The starting design is a 124-residue nanobody, modelled against a YCII-related domain-containing protein from Actinomycetota with all three CDRs resting on a helix and nearby loops.

Target sequence: MAKYVLLYQGGSVPQTPEEGKKVTDAWMAWFGAAGDAILDPGNAFGAESAEGADIPPSRVNGYTIVKADSSDQVEGLLKGHPHLSAGGRIEIHETVDM

Starting binder sequence: QVQLVESGGGLVQAGDSLRLACAASGITLRYLSMGWFRQAPGKEREYIARITASTGTTYYADSVKGRYTISRDNAKNTAYLQMNSLKPEDTANYYCAATVGNIGTPGEEGYSYWGQGTQVTVSS

Co-folded model of the target and the binder:
């Protein structure tokens, strides 16, 4: 099994408490379905800053860490993911040297 | 049927300690960020503490920093607020709340699951 870092970009923000609850419930359902694959449920990020070379900002707004046997298995896990339903994008990064 | 139920409130004297508990049912706290709020009579609700699901990182309002400690016991599906060196100004109805940290909505509006509250009264 390998560790995969999921980086979240974009996605809509809930505009009402009722929408917020629906999105929260969808995340909880996804975590439940992913089960033991969840290594770190993650969190949203605050402000982004950078040091070093002048390259474009990542625009990443949150993360989750999962384990899986392959990137294909991760893609299957992401079917119906609440961030995708919110119109967002998920970058999948396999770590090396687990 | 998500429920958060606070307990441990009561009447105490200044300088005393209390430990509040927030027991969850119908949902696992493992994936949830937990927060504590309080509302004194005639005042707006104050966000006083939180603990994240991801790293267990804690945050405290200045009014309680150094006196209150938030914690969680995921095996018991319960969050706690240890309140030390209580002052009459700490008199309030105390609420626990929970949300998924991935959504990123700050403050009270970002919390989707709420308890009913438990009263803490600190006499001088």
């Amino acid at each position: 099994m390998a560790k995969y870092v999921l980086l979240y970009q974009g996605g809509s923000v809930p505009q009402t408490p009722e929408e917020g609850k629906k999105v929260t419930d969808a995340w909880m359902a996804w975590f439940g379905a992913a089960g033991d694959a969840i290594l770190d449920p993650g969190n949203a990020f605050g402000a982004e800053s950078a040091e070093g070379a002048d390259i474009p900002p990542s625009r990443v707004n949150g993360y989750t860490i999962v384990k899986a046997d392959s990137s294909d298995q991760v893609e299957g896990l992401l079917k119906g993911h609440p961030h995708l339903s919110a119109g967002g994008r998920i970058e999948i990064h396999e770590t090396v040297d687990m | 049927q998500v429920q958060l139920v606070e307990s441990g409130g009561g009447l105490v004297q200044a300088g005393d300690s209390l430990r509040l508990a927030c027991a969850a049912s119908g949902i696992t706290l493992r994936y949830l960020s937990m927060g504590w709020f309080r509302q004194a009579p005639g005042k707006e609700r104050e966000y006083i503490a939180r603990i994240t699901a991801s790293t267990g990182t804690t945050y405290y309002a200045d009014s309680v920093k150094g006196r209150y400690t938030i914690s969680r016991d995921n095996a018991k599906n319960t969050a706690y607020l240890q309140m030390n060196s209580l002052k009459p100004e700490d008199t309030a109805n105390y609420y626990c709340a929970a949300t998924v940290g991935n959504i990123g909505t700050p403050g009270e509006e970002g919390y989707s699951y709420w308890g009913q509250g438990t009263q803490v009264t600190v006499s001088s």

All structures and effects described here are computed, and none has been confirmed by experiment. Numbering runs sequentially along each chain and follows no antibody scheme.

Binder Ile27, Tyr31, Leu32 and Val100 surround Met28 on the target helix, while binder Ile103, Ser112 and Tyr113 cover its earlier turns. Binder Gly101 and Asn102 hydrogen-bond to the target backbone nearby. This design is the initial lead.

The first candidate, T52N, replaces a CDR2 threonine that has no stable contact with the target. The replacement likely makes the nanobody a tighter binder. Asn52 hydrogen-bonds to target Asn43, suggesting that the longer amide reaches a partner that threonine cannot. T52N is carried forward.

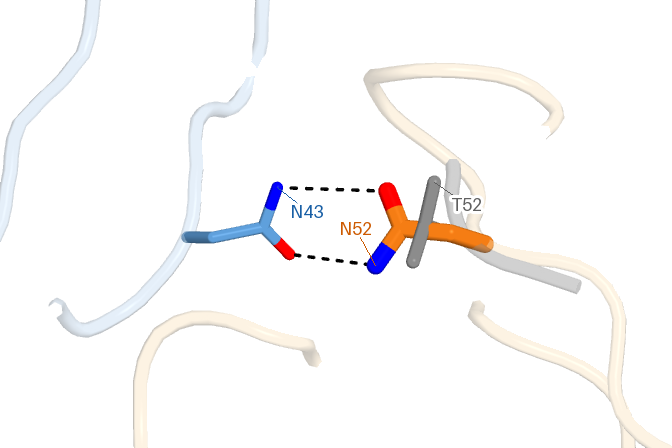
T52N is shown beside target Asn43, with the old side chain gray, the new one orange and the target residue blue. These views use one predicted model apiece and draw its polar contacts as dashes; the text goes by what most predictions agree on, which may be fewer bonds.

L32F enlarges the CDR1 leucine lying against target Met28. Due to this replacement, the predicted interaction is severely undermined. No reliable binding arrangement emerges, so contacts cannot explain the loss, although a rigid ring may be too bulky here. Leu32 stays.

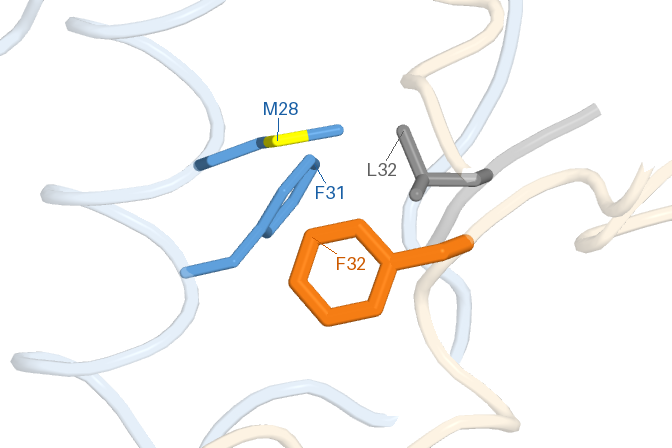
L32F is shown with target Met28 and Phe31.

Y31R+L32F+N52S+N102V alters binder residues that meet the target's hydrophobic patch (Met28, Phe31, Ile38 and Pro41), as well as its Asn43 and Trp27. Introduced into the current lead, the set is a major setback for predicted binding. Again the binder cannot be placed with confidence. L32F could suffice to cause this, so the other replacements cannot be judged.

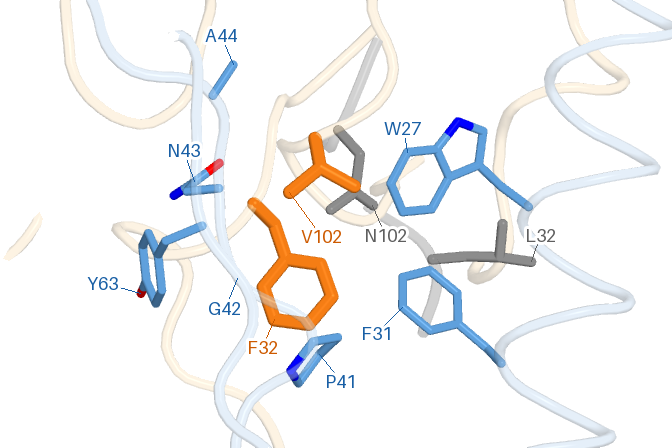
N102V and L32F are shown with target Trp27, Phe31, Pro41 and Tyr63.

R30K exchanges the CDR1 arginine that hydrogen-bonds to the backbone of target Ile38. The result is likely a looser binder than the current lead. Lys30 loses the bond and only grazes target Pro41, suggesting that arginine's reach and hydrogen-bonding geometry matter beyond its charge.

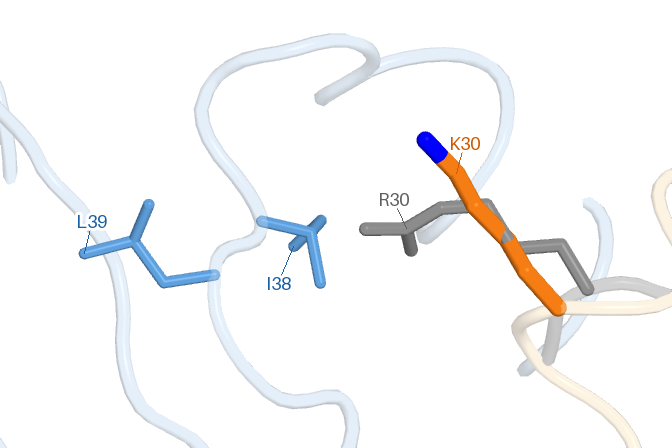
R30K is shown with target Ile38 and Leu39.

G104R adds a long, charged side chain to a CDR3 position that skims target Ala44. The modelled interaction is essentially undisturbed. Arg104 brushes target Val13, Pro14 and Ala44 through Gly46 without engaging them firmly, which may explain the lack of effect. The lead is unchanged.

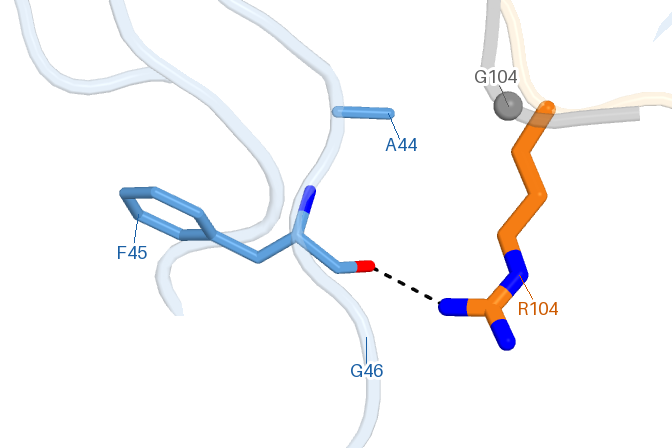
G104R is shown with target Ala44, Phe45 and Gly46.

Y31W+T55N+G101T+T105S changes the binder's tyrosine on the hydrophobic patch, the glycine paired with target Ala44, and threonines making little or no contact. Together they are a large setback for computed binding. Trp31 still covers the patch and Thr101 adds contact with target Asn43, but binder Arg30 loses its backbone bond and Ile103 some of its packing. No single cause is isolated.

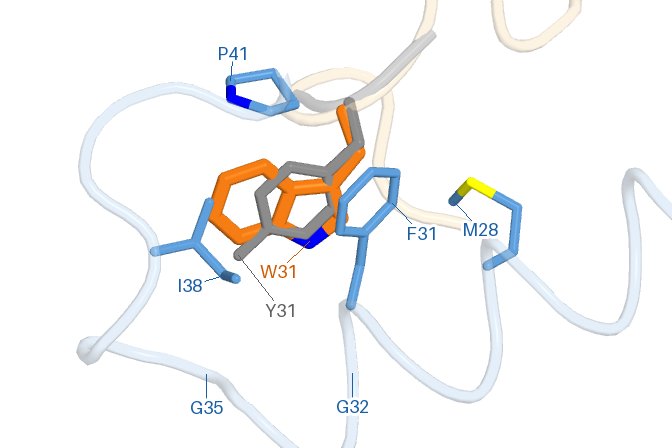
Y31W is shown with target Met28, Phe31, Ile38 and Pro41.

Y31F+G104R+P106T+E109S removes the hydroxyl from binder Tyr31, which bonds to the backbone of target Gly35. It also revisits the glycine near target Ala44 and changes two CDR3 residues without lasting contacts. The combination likely gives a tighter binder and becomes the current lead. Binder Phe31 stays on the patch, while Arg104 now hydrogen-bonds to the backbone of target Gly10, Gly11 and Ser12. Since G104R alone is neutral, its companions may help position the arginine, but the credit belongs to the set.

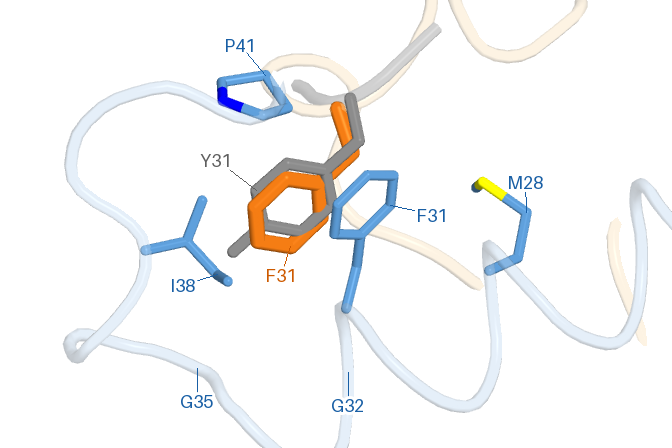
Y31F is shown with target Met28, Phe31, Gly35, Ile38 and Pro41.

S54Q lengthens a CDR2 serine that now hydrogen-bonds to target Asp40 and Tyr63 and sits against Gly42. Due to this replacement, the predicted interaction is undermined. Gln54 trades those contacts for target Pro41 and the Leu39 backbone. A short hydroxyl side chain appears to fit this loop better, and Ser54 stays.

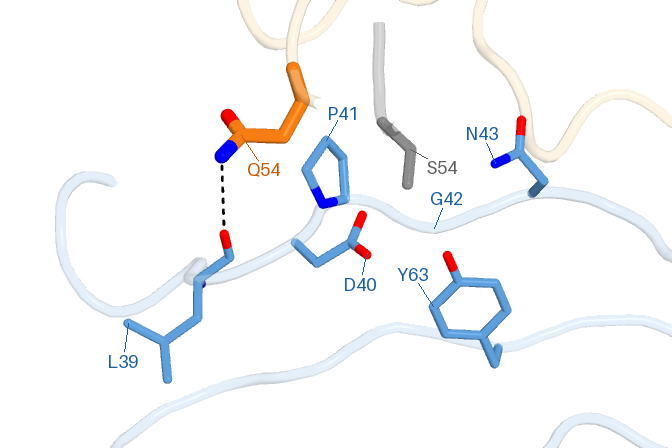
S54Q is shown with target Leu39 through Asn43 and Tyr63.

I103F places a ring where the binder's isoleucine meets target Val23 and Thr24. In this binder, it is a setback for predicted binding. Phe103 touches more of the target, adding Pro14, Gly20 and Trp27, but binder Asn102 loses its bond to target Tyr63, and Arg104 its bonds to target Gly10 and Gly11. The extra bulk may displace these neighbours.

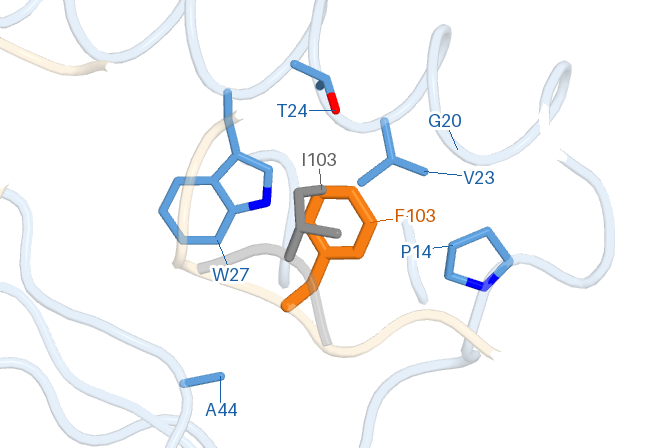
I103F is shown with target Pro14, Gly20, Val23, Thr24 and Trp27.

R30H+F31Y+S54R+S112W changes binder residues contacting, respectively, the target's Ile38 backbone, hydrophobic patch, Asp40 region, and Lys21 and Thr24. It likely produces a much looser binder than the current lead. Arg54 forms a salt bridge with target Asp40, but His30 disengages and binder Asn52 loses its hydrogen bond. The new charge pair apparently cannot offset the combined disruption.

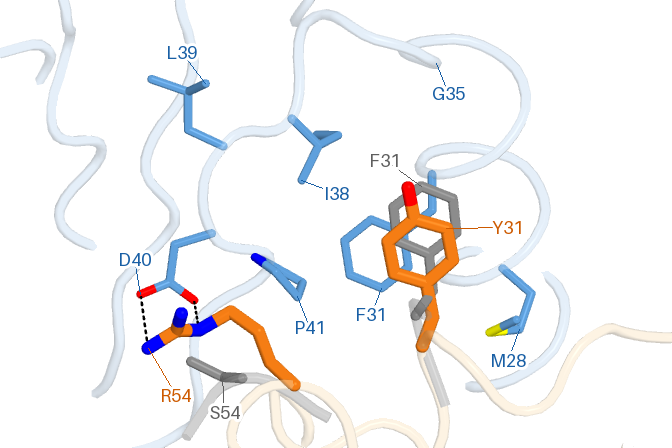
F31Y and S54R are shown with target Met28, Phe31, Asp40 and Pro41.

G101T, now alone, adds a branched side chain where the binder backbone pairs with target Ala44. The computed interaction is strongly undermined. The pairing survives and Thr101 contacts target Gly42 and Asn43, but binder Asn52 and Ser54 lose their bonds to target Asn43 and Asp40, respectively. Glycine probably leaves room for CDR2 to reach this loop.

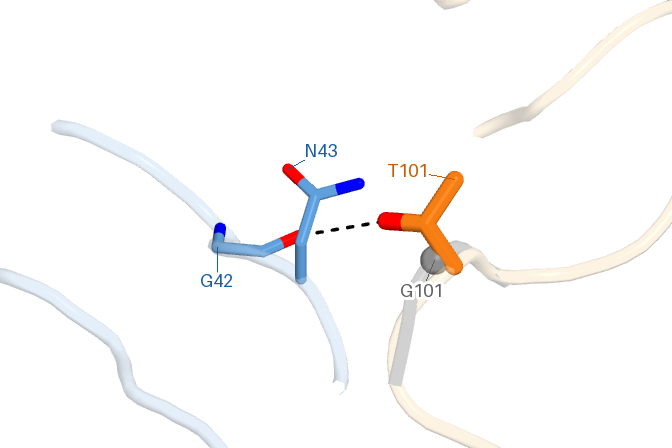
G101T is shown with target Gly42 and Asn43.

T99R replaces a CDR3 threonine in marginal contact with target Thr24. Introduced into this binder, it is an improvement for predicted binding and joins the current lead. Arg99 has no persistent target contact, so direct interactions do not explain the gain. It may adjust the loop, since binder Asn102 gains a bond to target Thr64 and binder Ile103 now reaches target Pro14 and Trp27, although some other packing is lost.

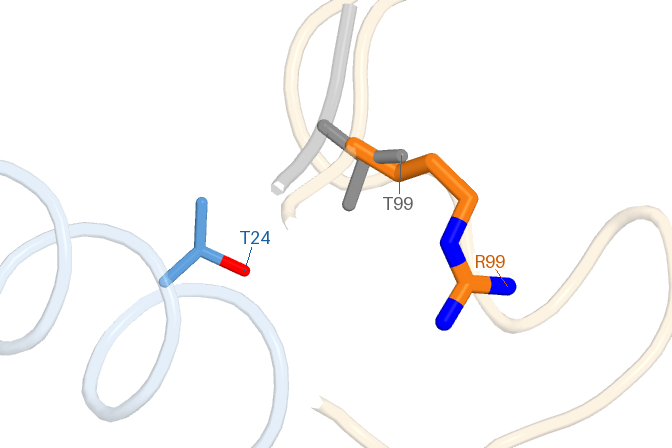
T99R is shown with target Thr24.

L32V+V100M+I103S+R104H alters three hydrophobic binder residues on the target helix and the arginine bonded to target Gly10 and Gly11. This candidate is likely a far looser binder than the current lead. Val32 and Met100 preserve their positions' packing, whereas Ser103 leaves the helix and His104 engages only target Asn61. The latter changes are plausible causes, though neither is isolated.

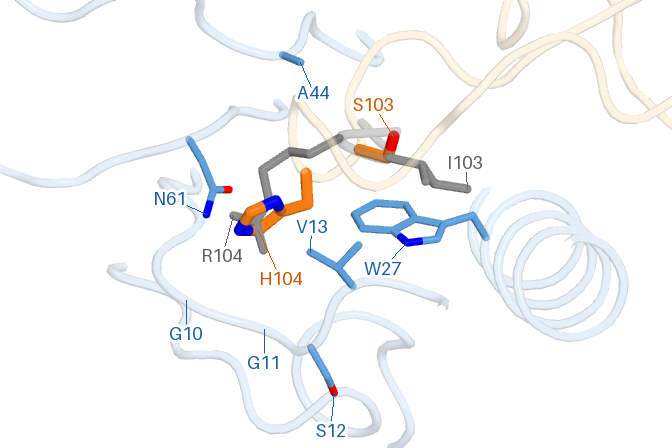
R104H and I103S are shown with target Gly10 through Val13, Trp27, Ala44 and Asn61.

R30K+F31Q+T55K+I103V changes binder Arg30 and Thr55, both now in light contact, along with Phe31 on the patch and Ile103 on the helix. Due to these replacements, the modelled interaction is greatly undermined. Gln31 retains only target Phe31, and Val103 only target Val23. Reduced hydrophobic coverage probably contributes.

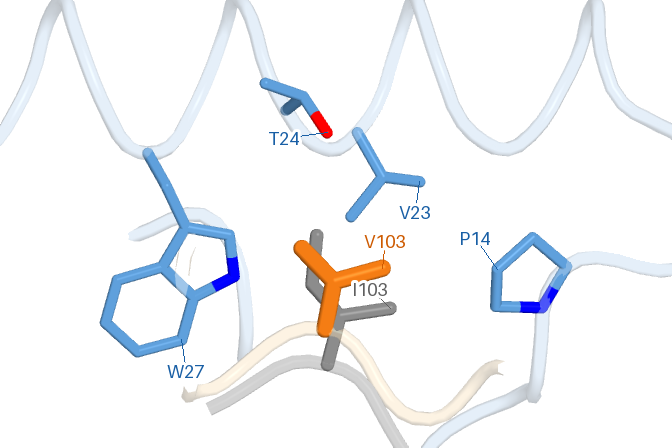
I103V is shown with target Pro14, Val23, Thr24 and Trp27.

R104Y replaces the binder arginine that bonds to the backbone of target Gly10 and Gly11 and lies against Val13 and Asn61. It is a setback for expected binding. Tyr104 rests against target Ala44 instead, presumably because its ring cannot reproduce arginine's flexible reach and spread of hydrogen-bond donors. Arg104 stays.

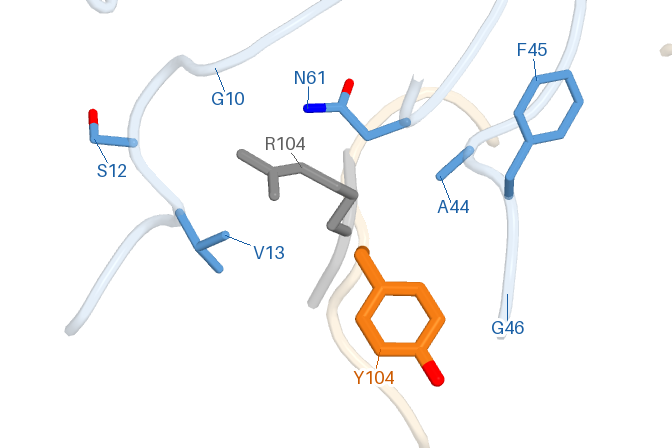
R104Y is shown with target Gly10, Val13, Ala44 and Asn61.

I27N+F31W+I103Q+Y113E changes binder Ile27, now only grazing target Met28, the packing residues Phe31 and Ile103, and Tyr113, which bonds to target Asp25. The set likely makes the binder looser than the current lead. Trp31 preserves patch coverage, but Gln103 packs less extensively. Glu113 pairs with target Lys21 while approaching target Asp25, where repulsion may offset the attraction.

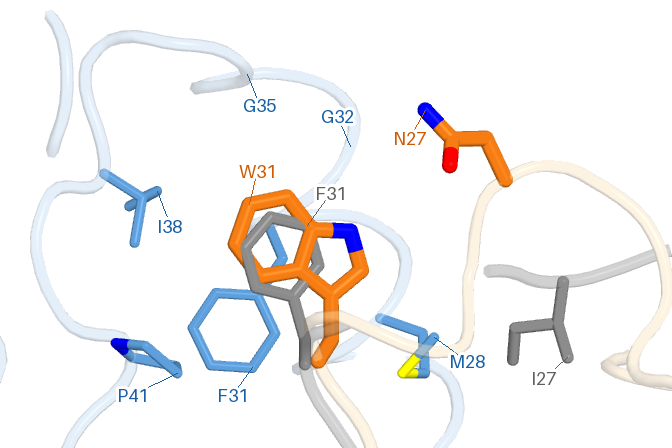
F31W and I27N are shown with target Met28, Phe31, Ile38 and Pro41.

S54D+V100P+N102R+Y113N replaces binder residues that contact target Asp40, Met28, Trp27 and Asp25, among others. The predicted interaction is severely undermined, and the lead stands. With no dependable complex to inspect, possible causes include repulsion from target Asp40, a loop distorted by proline, and crowding by arginine.

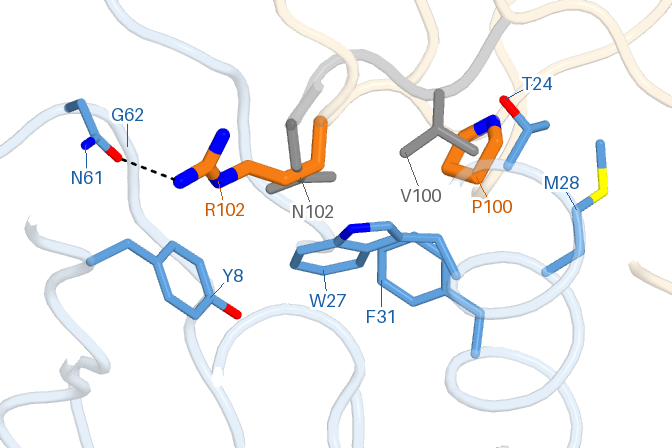
N102R and V100P are shown with target Tyr8, Thr24, Trp27, Met28 and Phe31.

The best design overall carries Y31F+T52N+T99R+G104R+P106T+E109S. It is predicted to bind far better than the starting design, with a confidently modelled interface.

Final binder sequence: QVQLVESGGGLVQAGDSLRLACAASGITLRFLSMGWFRQAPGKEREYIARINASTGTTYYADSVKGRYTISRDNAKNTAYLQMNSLKPEDTANYYCAARVGNIRTTGESGYSYWGQGTQVTVSS

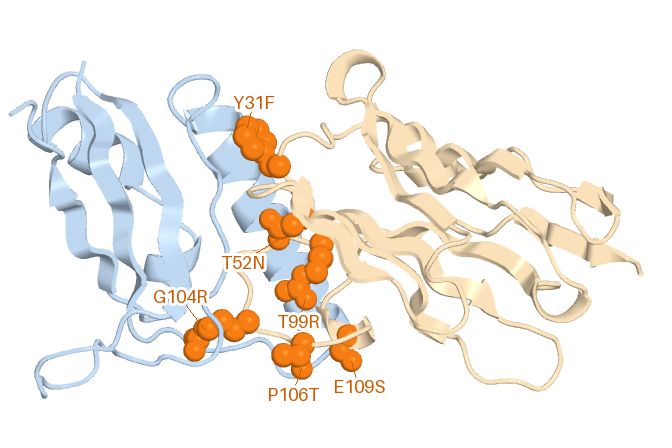
The final complex shows the target in pale blue, the binder in pale orange and the side chains that differ from the start as orange spheres.

On the target helix and adjoining patch, the predictions favor closely fitted hydrophobic side chains: an aromatic at binder position 31, and the aliphatic Leu32, Val100 and Ile103. Binder Ser112 and Tyr113 add packing and hydrogen bonds around target Thr24 and Asp25. Along the target's loops and strands, the preference is for hydrogen-bonding groups of suitable length: binder Asn52, Ser54, Asn102 and, alongside its accompanying replacements, Arg104. Binder Gly101 pairs with the target backbone, and Arg99 appears to help indirectly.

The predictions disfavor aromatic bulk at binder positions 32, 103 and 104, branching at 101, a longer side chain at 54, and lysine at 30. Less certainly, the combined replacements argue against polar residues at 31 and 103 and acidic groups near target Asp25 or Asp40. Overall, they favor new contacts that leave the neighbouring hydrogen-bond network largely intact.